# Side-chain swaps in a minibinder against a DUF86 protein

The target is a DUF86 domain-containing protein from Bacillales, or possibly one domain of it: MYFVDRKRIEQVLTYMEEVTQYIESEPLLTDKKSGLALERAVAVLIESIIDVGNQLIDGFIMRDPGGYEDIIDILEDETVITGQECVELKRIIQLRKTLAYEYTTIDHQQLYQTVTEQLKGVKHFPQAVRVYLKNELGVITAFLPEEQ

The starting design is a 70-residue minibinder: SRRAELRERRRELLAMIFFYKRTIPKYAPRARAKAGTELGRDYAKQYEKARRLLAEAERELREVERLLAQ

This is the structural model for those sequences.
């Protein structure tokens, strides 16, 4: 296993793509069931971003994050994501407090609006990570014999 | 086989060493640019961590290469 668990990361990224497709394709403001589905979908996206971000930070010796939003700043500093994507992803991460601690008063219309306004950055995140991994591991492979 | 495992470990260590040697130079200027701040201390910490990991990988590589030469 070199630097990161690529299989695990790819599983998470693929699932994120399925979840964002779900958010875009389903009417999620029609009833209580769809509102709870929206909550779960957004929570999964947040945890996936944090999980993948932490794996990259640890595996590639990036600086330690001071909090969840700082994970996104680190990924921008290392050019995994763009500045615009950093803004969008931080706004998604900021929903964590609402979903984890303020869950008795969630405004589903506001949650949906916030998520869909920032969804471009979330949708691109899997590809941004794949490109980063290909580039970093490709450079290493170019200088060393590789079994794979 | 034991020798195949040693060759795989050698390849891993060379990859790690290559990465750490590319990475260490980027953190020292960042730590200096932010000296006296929490961010600067974070970069200094990562610089020292990368230096430690490099030294450990180089030590292990020497041992693996010694075993392969036998």
């Amino acid at each position: 296993m070199y630097f990161v668990d690529r299989k695990r990361i790819e599983q998470v990224l693929t699932y994120m793509e399925e979840v964002t497709q779900y958010i875009e394709s389903e009417p999620l403001l029609t009833d209580k069931k769809s509102g709870l589905a929206l909550e779960r979908a957004v929570a999964v996206l947040i945890e996936s971003i944090i999980d993948v971000g932490n794996q990259l930070i640890d595996g590639f010796i990036m600086r330690d994050p001071g909090g969840y939003e700082d994970i996104i700043d680190i990924l921008e500093d290392e050019t995994v994501i763009t500045g615009q994507e950093c803004v969008e992803l931080k706004r998604i991460i900021q929903l964590r407090k609402t979903l984890a601690y303020e869950y008795t008063t969630i405004d589903h219309q506001q949650l949906y609006q916030t998520v869909t306004e920032q969804l471009k950055g979330v949708k691109h995140f899997p590809q941004a990570v794949r490109v980063y991994l290909k580039n970093e591991l490709g450079v290493i492979t170019a200088f060393l014999p590789e079994e794979q | 086989s034991r020798r195949a495992e040693l060759r795989e470990r050698r390849r891993e260590l060379l990859a790690m060493i290559f990465f750490y040697k590319r990475t260490i130079p980027k953190y020292a200027p960042r730590a200096r640019a932010k000296a006296g701040t929490e961010l600067g201390r974070d970069y200094a910490k990562q610089y020292e961590k990368a230096r430690r990991l490099l030294a450990e990988a180089e030590r292990e590589l020497r041992e693996v290469e010694r075993l392969l030469a036998q």

Every structure and binding effect described here is computed, not measured.

The site on the target has a hydrophobic patch where Tyr2, Phe3 and Phe60 join the stretch from Val139 to Pro145. Alongside runs a loop, Ile61 to Asp64, that offers both side chains and backbone groups. The target's Asp77, Glu78 and Glu136 add negative charge.

Binder helix 1 lies across the hydrophobic patch and reaches the target's Glu78, while helix 2 follows the loop. Each variant is made from, and compared with, the best design so far, called the incumbent.

## Q46A

Swapping Gln46 in binder helix 2 for alanine is predicted to strengthen binding. The glutamine hydrogen-bonds to the backbone of target Met62 and rests against Met62 and Arg63, whereas alanine keeps only the Arg63 contact. A polar group must shed water to enter an interface, and this hydrogen bond may not repay that cost. The variant becomes the incumbent.

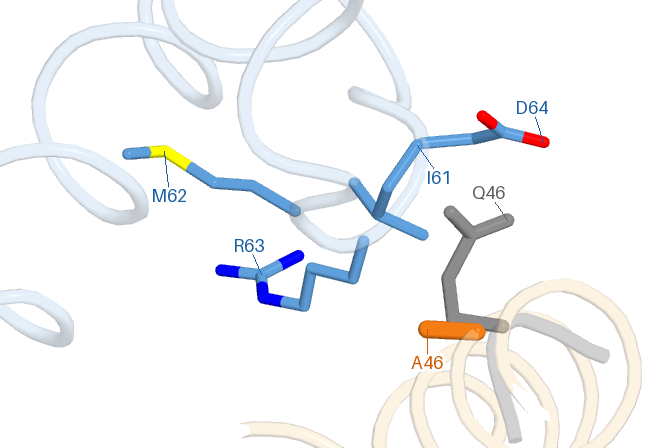
Q46A beside target Ile61, Met62, Arg63 and Asp64, with the old side chain in gray, the new one in orange and target residues in blue. Dashes in these pictures mark polar contacts in a single prediction; only those that persist from model to model count as bonds in the text.

## L14E/Y43E

With glutamates replacing binder Leu14 in helix 1 and Tyr43 in helix 2, computed binding drops sharply. Position 14 lets go of target Pro145. Position 43 still meets target Arg63 but loses its hydrogen bond to Asp77, an acid that glutamate could repel. Binder Arg11, Phe19 and Tyr27 also lose contacts. The damage cannot be divided between the swaps, and both are discarded.

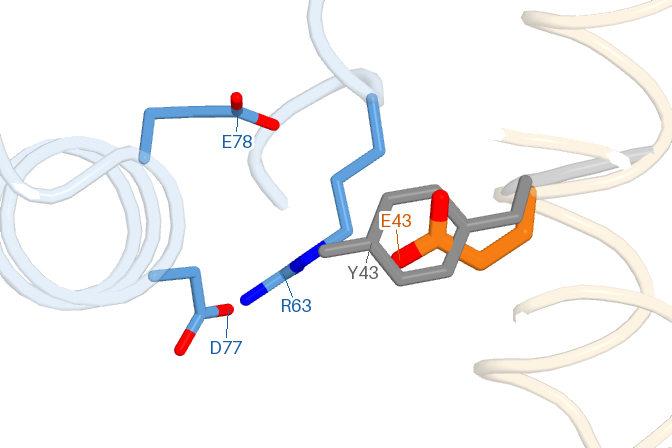
Y43E with target Arg63, Asp77 and Glu78.

## E12I/L53Q

This variant puts isoleucine at binder position 12 and glutamine at 53, and it ranks lower. In helix 1, Glu12 lies against target Tyr2, while isoleucine only grazes target Met1. In helix 2, Leu53 covers target Ile61, which the polar glutamine hardly reaches. Either loss of packing could be responsible, and neither swap is kept.

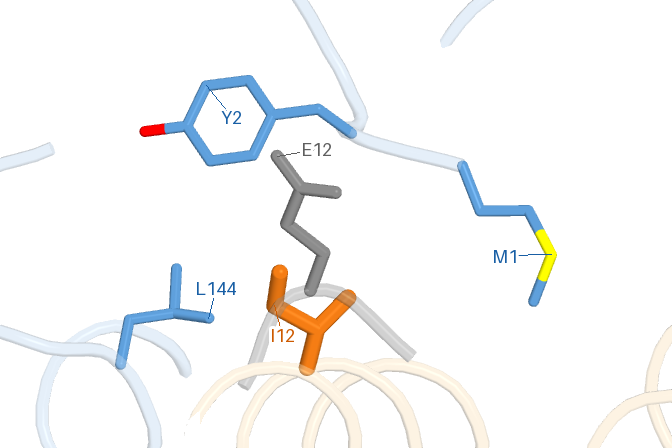
E12I near target Met1, Tyr2 and Leu144.

## R30A

The modelled interaction gets weaker when Arg30 in binder helix 1 becomes alanine. Arginine forms a salt bridge with target Glu78, and alanine has no lasting partner. Other contacts rearrange too, with binder Phe18 leaving target Val139, for example. The simplest reading is that this acidic part of the target favors a long, positive side chain. Arg30 stays.

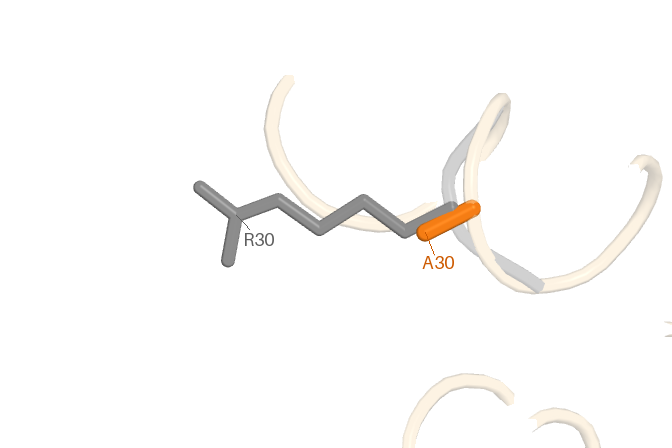
R30A, with the old binder overlaid on the new pose and no target residue near enough to draw.

## A50V

Valine in place of Ala50, in binder helix 2, raises computed binding. Alanine only brushes target Ile61, but valine's branched side chain settles against it, probably filling spare room with nonpolar surface. Elsewhere, binder Tyr43 gains a hydrogen bond to target Arg63, and binder Tyr20 gives up its contact with target Ile61. A50V joins Q46A in the incumbent.

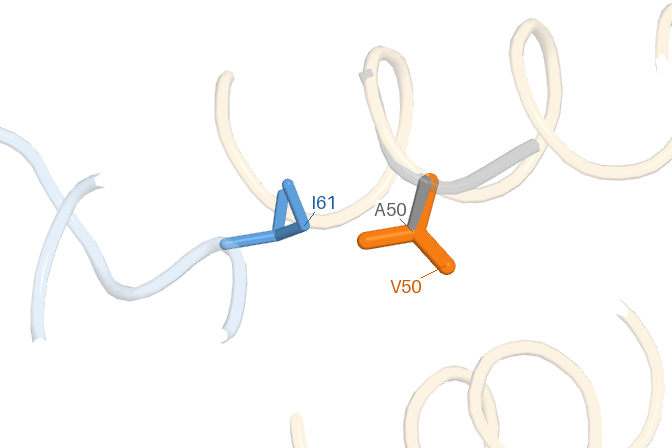
A50V next to target Ile61.

## Y27K

Changing Tyr27 in binder helix 1 to lysine is predicted to weaken binding. Both residues hydrogen-bond to the backbone of target Ile61, but only tyrosine also lies snugly against that residue. The neighboring binder Lys26 loses its salt bridge to target Glu78 as well. Preserving the hydrogen bond is apparently not enough, and Tyr27 remains.

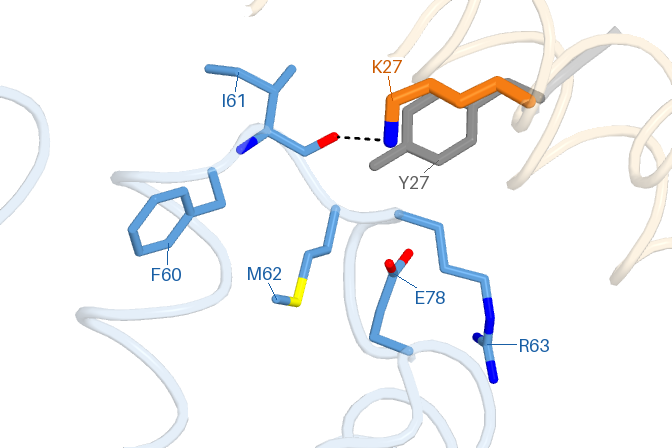
Y27K with target Phe60 to Arg63 and Glu78.

## E38K

Reversing the charge at binder position 38, from glutamate to lysine, leaves computed binding about the same. Neither side chain at this helix 2 position makes a lasting contact with the target, which likely explains the indifference. The swap is not adopted.

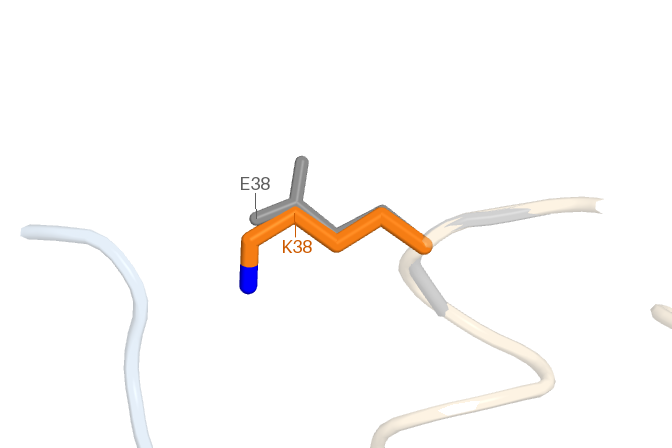
E38K, with no target residue close enough to be shown.

## R11M

A variant with methionine for Arg11, in binder helix 1, ranks level with the incumbent. Methionine keeps arginine's contact with target Leu144 but gives up the hydrogen bond to the backbone of Pro145. That bond may be worth little in competition with water. The incumbent keeps Arg11.

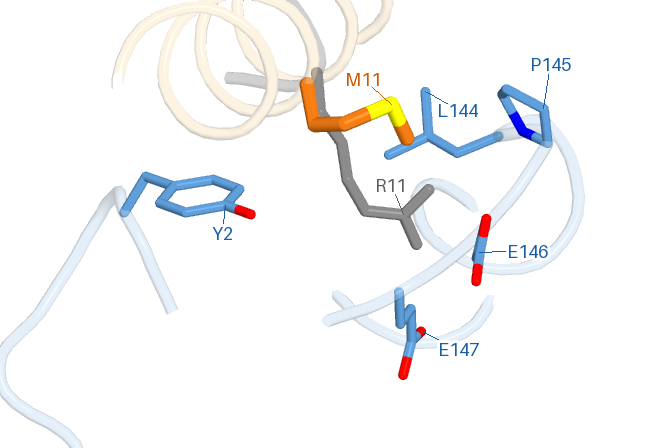
R11M beside target Tyr2 and Leu144 to Glu147.

## Y43R

Arginine in place of binder Tyr43 makes the modelled interaction much weaker. Tyrosine leans on target Arg63 and hydrogen-bonds to both Arg63 and Asp77. Although arginine could in principle pair with the aspartate, it holds no steady contact, perhaps because target Arg63 repels it. Binder Arg11 and Arg30 also lose contacts, suggesting a disturbance that spreads to helix 1. The swap is dropped.

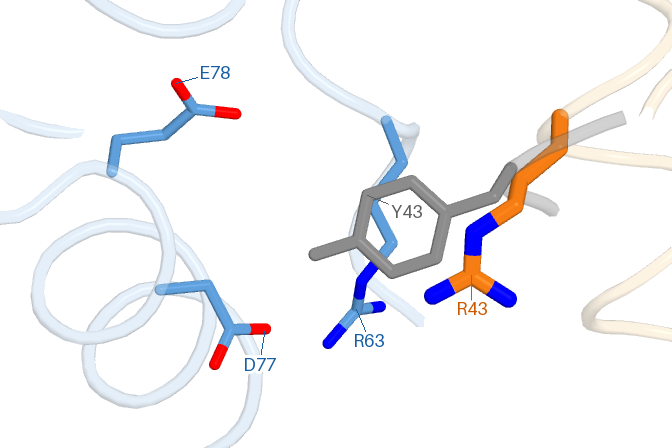
Y43R with target Arg63, Asp77 and Glu78.

## D42Q

Predicted binding holds steady when Asp42 in binder helix 2 becomes glutamine. Both residues sit against target Arg63, and glutamine adds a hydrogen bond to it. The new bond may merely offset the loss of a negative charge near that arginine. Asp42 is retained.

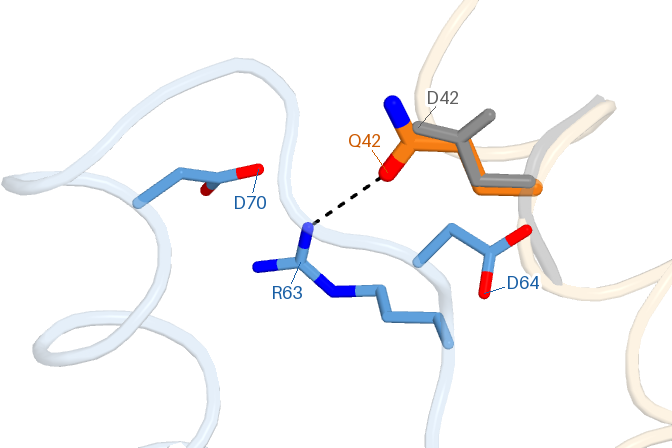
D42Q near target Arg63, Asp64 and Asp70.

## F19L/P29A

Leucine replaces Phe19 and alanine replaces Pro29, both in binder helix 1, and computed binding goes up. Leucine meets target Phe3, Phe60 and Ile140 just as phenylalanine does, and position 29 stays clear of the target. Binder Asp42 loses touch with target Arg63.

These contacts do not explain the gain. Leucine may fit the patch better, or removing a proline, which interrupts helical backbone hydrogen bonding, may steady the helix. Neither swap is tested alone, and both enter the incumbent.

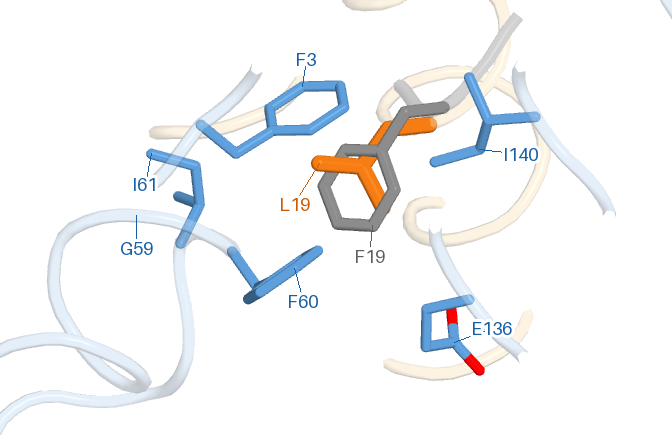
F19L among target Phe3, Gly59 to Ile61, Glu136 and Ile140.

## Y27L

With leucine instead of binder Tyr27, the design ranks far lower. The hydrogen bond to the backbone of target Ile61 disappears, leucine scarcely reaches that residue, and binder Lys49 loses contact with it too. Lysine at position 27 preserves the bond and costs less, so reach and a hydrogen-bonding tip both seem to matter. Tyr27 stays.

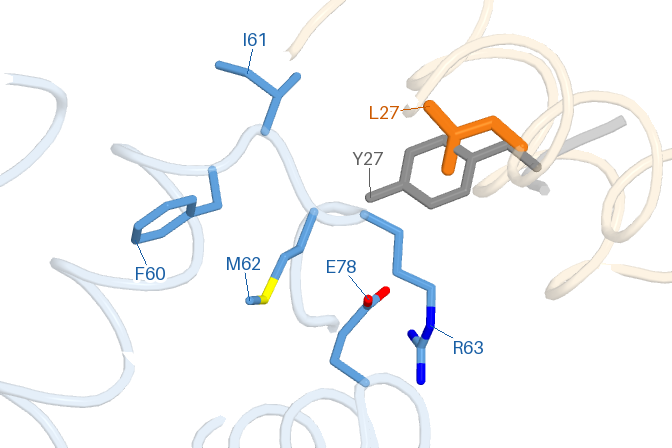
Y27L with target Phe60 to Arg63 and Glu78.

## L19D

Turning binder Leu19 into aspartate is predicted to weaken binding. Aspartate still touches target Phe3 and Ile140, but it loses Phe60 and brings a negative charge close to Glu136. Repulsion and the cost of placing a charge among hydrophobic groups are both plausible causes. The incumbent keeps leucine.

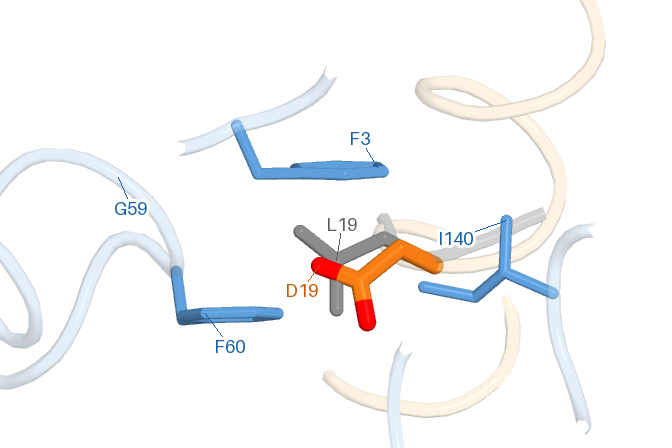
L19D among target Phe3, Gly59, Phe60 and Ile140.

## E8L

Leucine for Glu8, early in binder helix 1, makes little difference to the modelled interaction. Glutamate only skims target Tyr2, and leucine finds no stable contact. Binder Glu12 also slips away from that tyrosine. Added hydrophobicity seems to offer nothing without a surface to cover, and the swap is set aside.

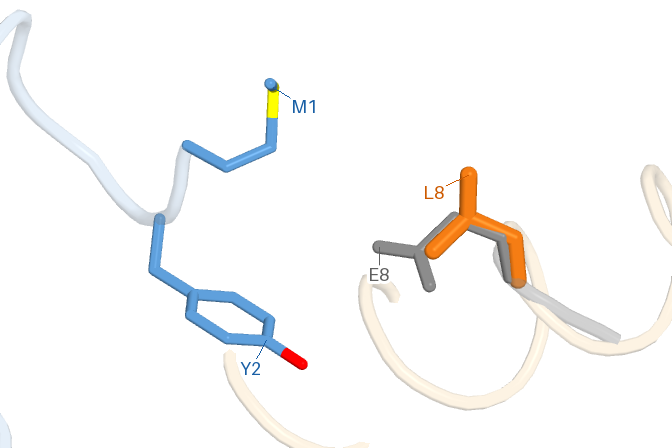
E8L near target Met1 and Tyr2.

## R11M with F19L/P29A in place

Methionine replaces binder Arg11 on the current incumbent, and computed binding is again essentially unchanged. Here arginine hydrogen-bonds to target Tyr2 and the Pro145 backbone while resting on Leu144. Methionine loses the bonds but lies against both Leu144 and Pro145, apparently an even trade. Arg11 remains.

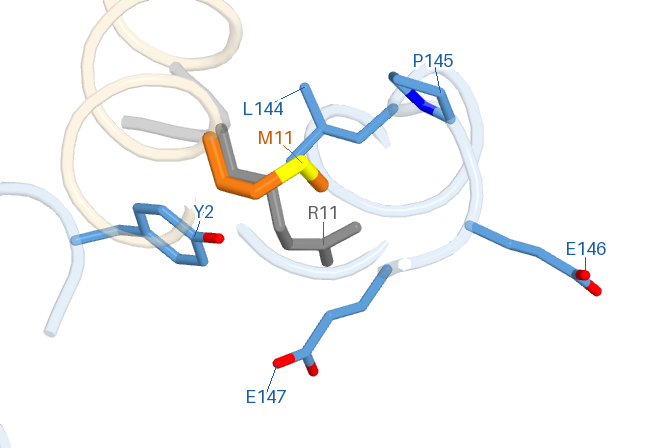
R11M with target Tyr2 and Leu144 to Glu147.

## K26N

The variant carrying asparagine for Lys26, in binder helix 1, ranks lower. Lysine's salt bridge to target Glu78 is gone, and the shorter, neutral asparagine finds no substitute. Binder Arg30 also loses a hydrogen bond to the backbone of target Asp77. Together with R30A, this suggests that both basic residues contribute here. Lys26 is kept.

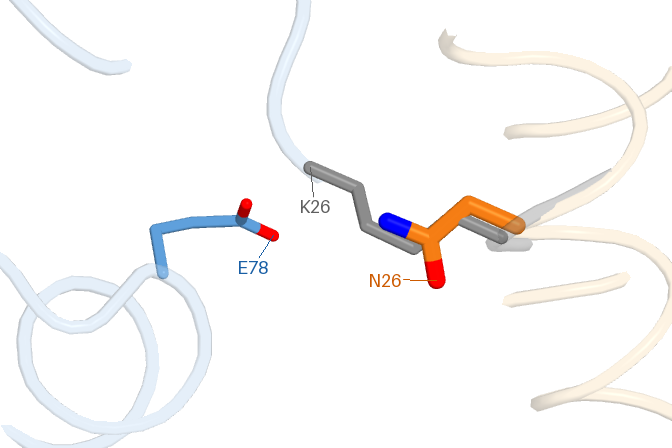
K26N and target Glu78.

## L53A

Trimming binder Leu53 to alanine lowers computed binding. Leucine presses against target Ile61, which alanine can only just reach. New contacts from binder Met16 and Tyr20, and a salt bridge from binder Lys49 to target Asp64, do not make up the difference. This single swap supports what E12I/L53Q could only suggest, that nonpolar bulk is useful at position 53. Leucine stays.

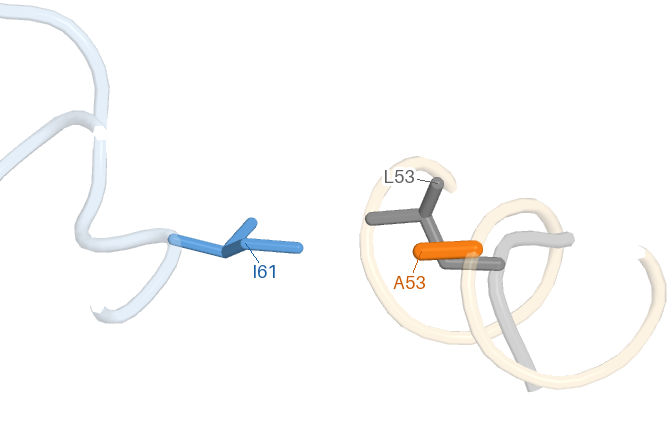
L53A next to target Ile61.

## Y43F

The modelled interaction weakens when binder Tyr43 becomes phenylalanine. Only the hydroxyl is removed, so the ring still lies on target Arg63 while the hydrogen bonds to Arg63 and Asp77 vanish. The penalty is smaller than for Y43R, which implies that ring and hydroxyl each contribute. The incumbent is unchanged.

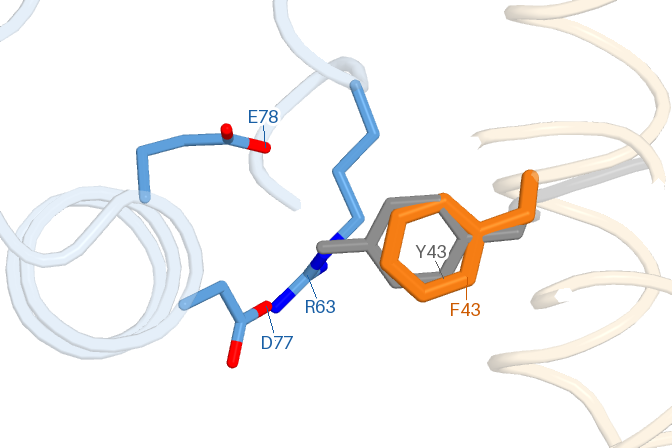
Y43F with target Arg63, Asp77 and Glu78.

## L14I/Y27F

Combining isoleucine at binder position 14 with phenylalanine at 27 is predicted to weaken binding. Isoleucine keeps the contact with target Pro145 and adds Leu144. Phenylalanine cannot hydrogen-bond to the backbone of target Ile61 and settles against Met62 instead, while binder Lys49 and Val50 lose their hold on target Ile61. The missing hydroxyl is the likelier cause, given Y27L, but this pair does not isolate it. Neither swap is kept.

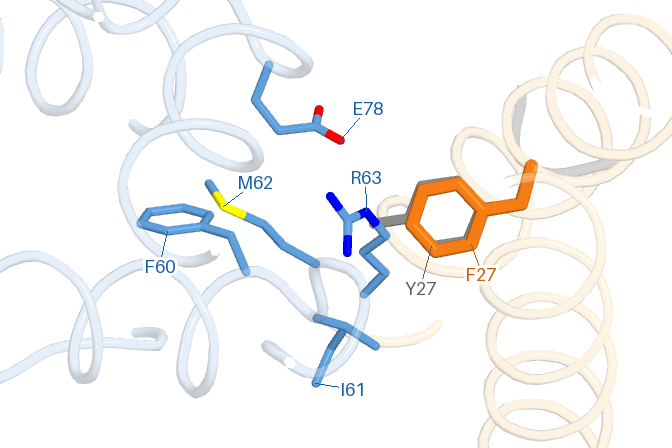
Y27F with target Phe60 to Arg63 and Glu78.

## The resulting design

The best design overall carries F19L/P29A/Q46A/A50V. It ranks far above the start in predicted binding, and its interface is modelled with confidence.

Its sequence is: SRRAELRERRRELLAMIFLYKRTIPKYAARARAKAGTELGRDYAKAYEKVRRLLAEAERELREVERLLAQ

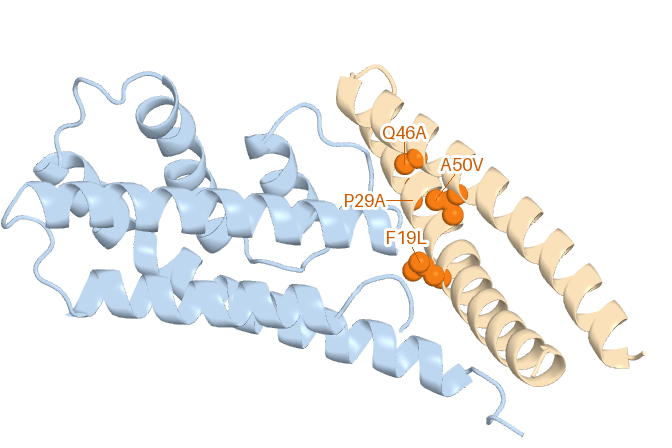
The whole final complex, with the target in pale blue, the binder in pale orange and side chains that differ from the start as orange spheres.

## What this target wants from a binder

The predictions favor tyrosine at binder positions 27 and 43. Tyr27 hydrogen-bonds to the backbone of target Ile61, and Tyr43 links target Arg63 and Asp77. Every variant that replaces either one ranks lower, even with phenylalanine. Long, positive side chains are preferred at binder positions 26 and 30, facing target Glu78.

Nonpolar side chains do best in the models when sized to their space. Binder Val50 and Leu53 cover target Ile61, while a small alanine at 46 outranks glutamine beside the loop. On helix 1, Leu19 fits against target Phe3, Phe60 and Ile140, though its advantage is seen only together with Ala29. Binder Leu14, Ala15 and Phe18 also cover the hydrophobic patch, but their individual worth is untested.

Binder positions 8, 11, 38 and 42 tolerate the swaps tried without predicted gain. The predictions argue against an acid at binder position 19, a charged residue at 43, short neutral residues at 26 or 30, and less nonpolar bulk at 53.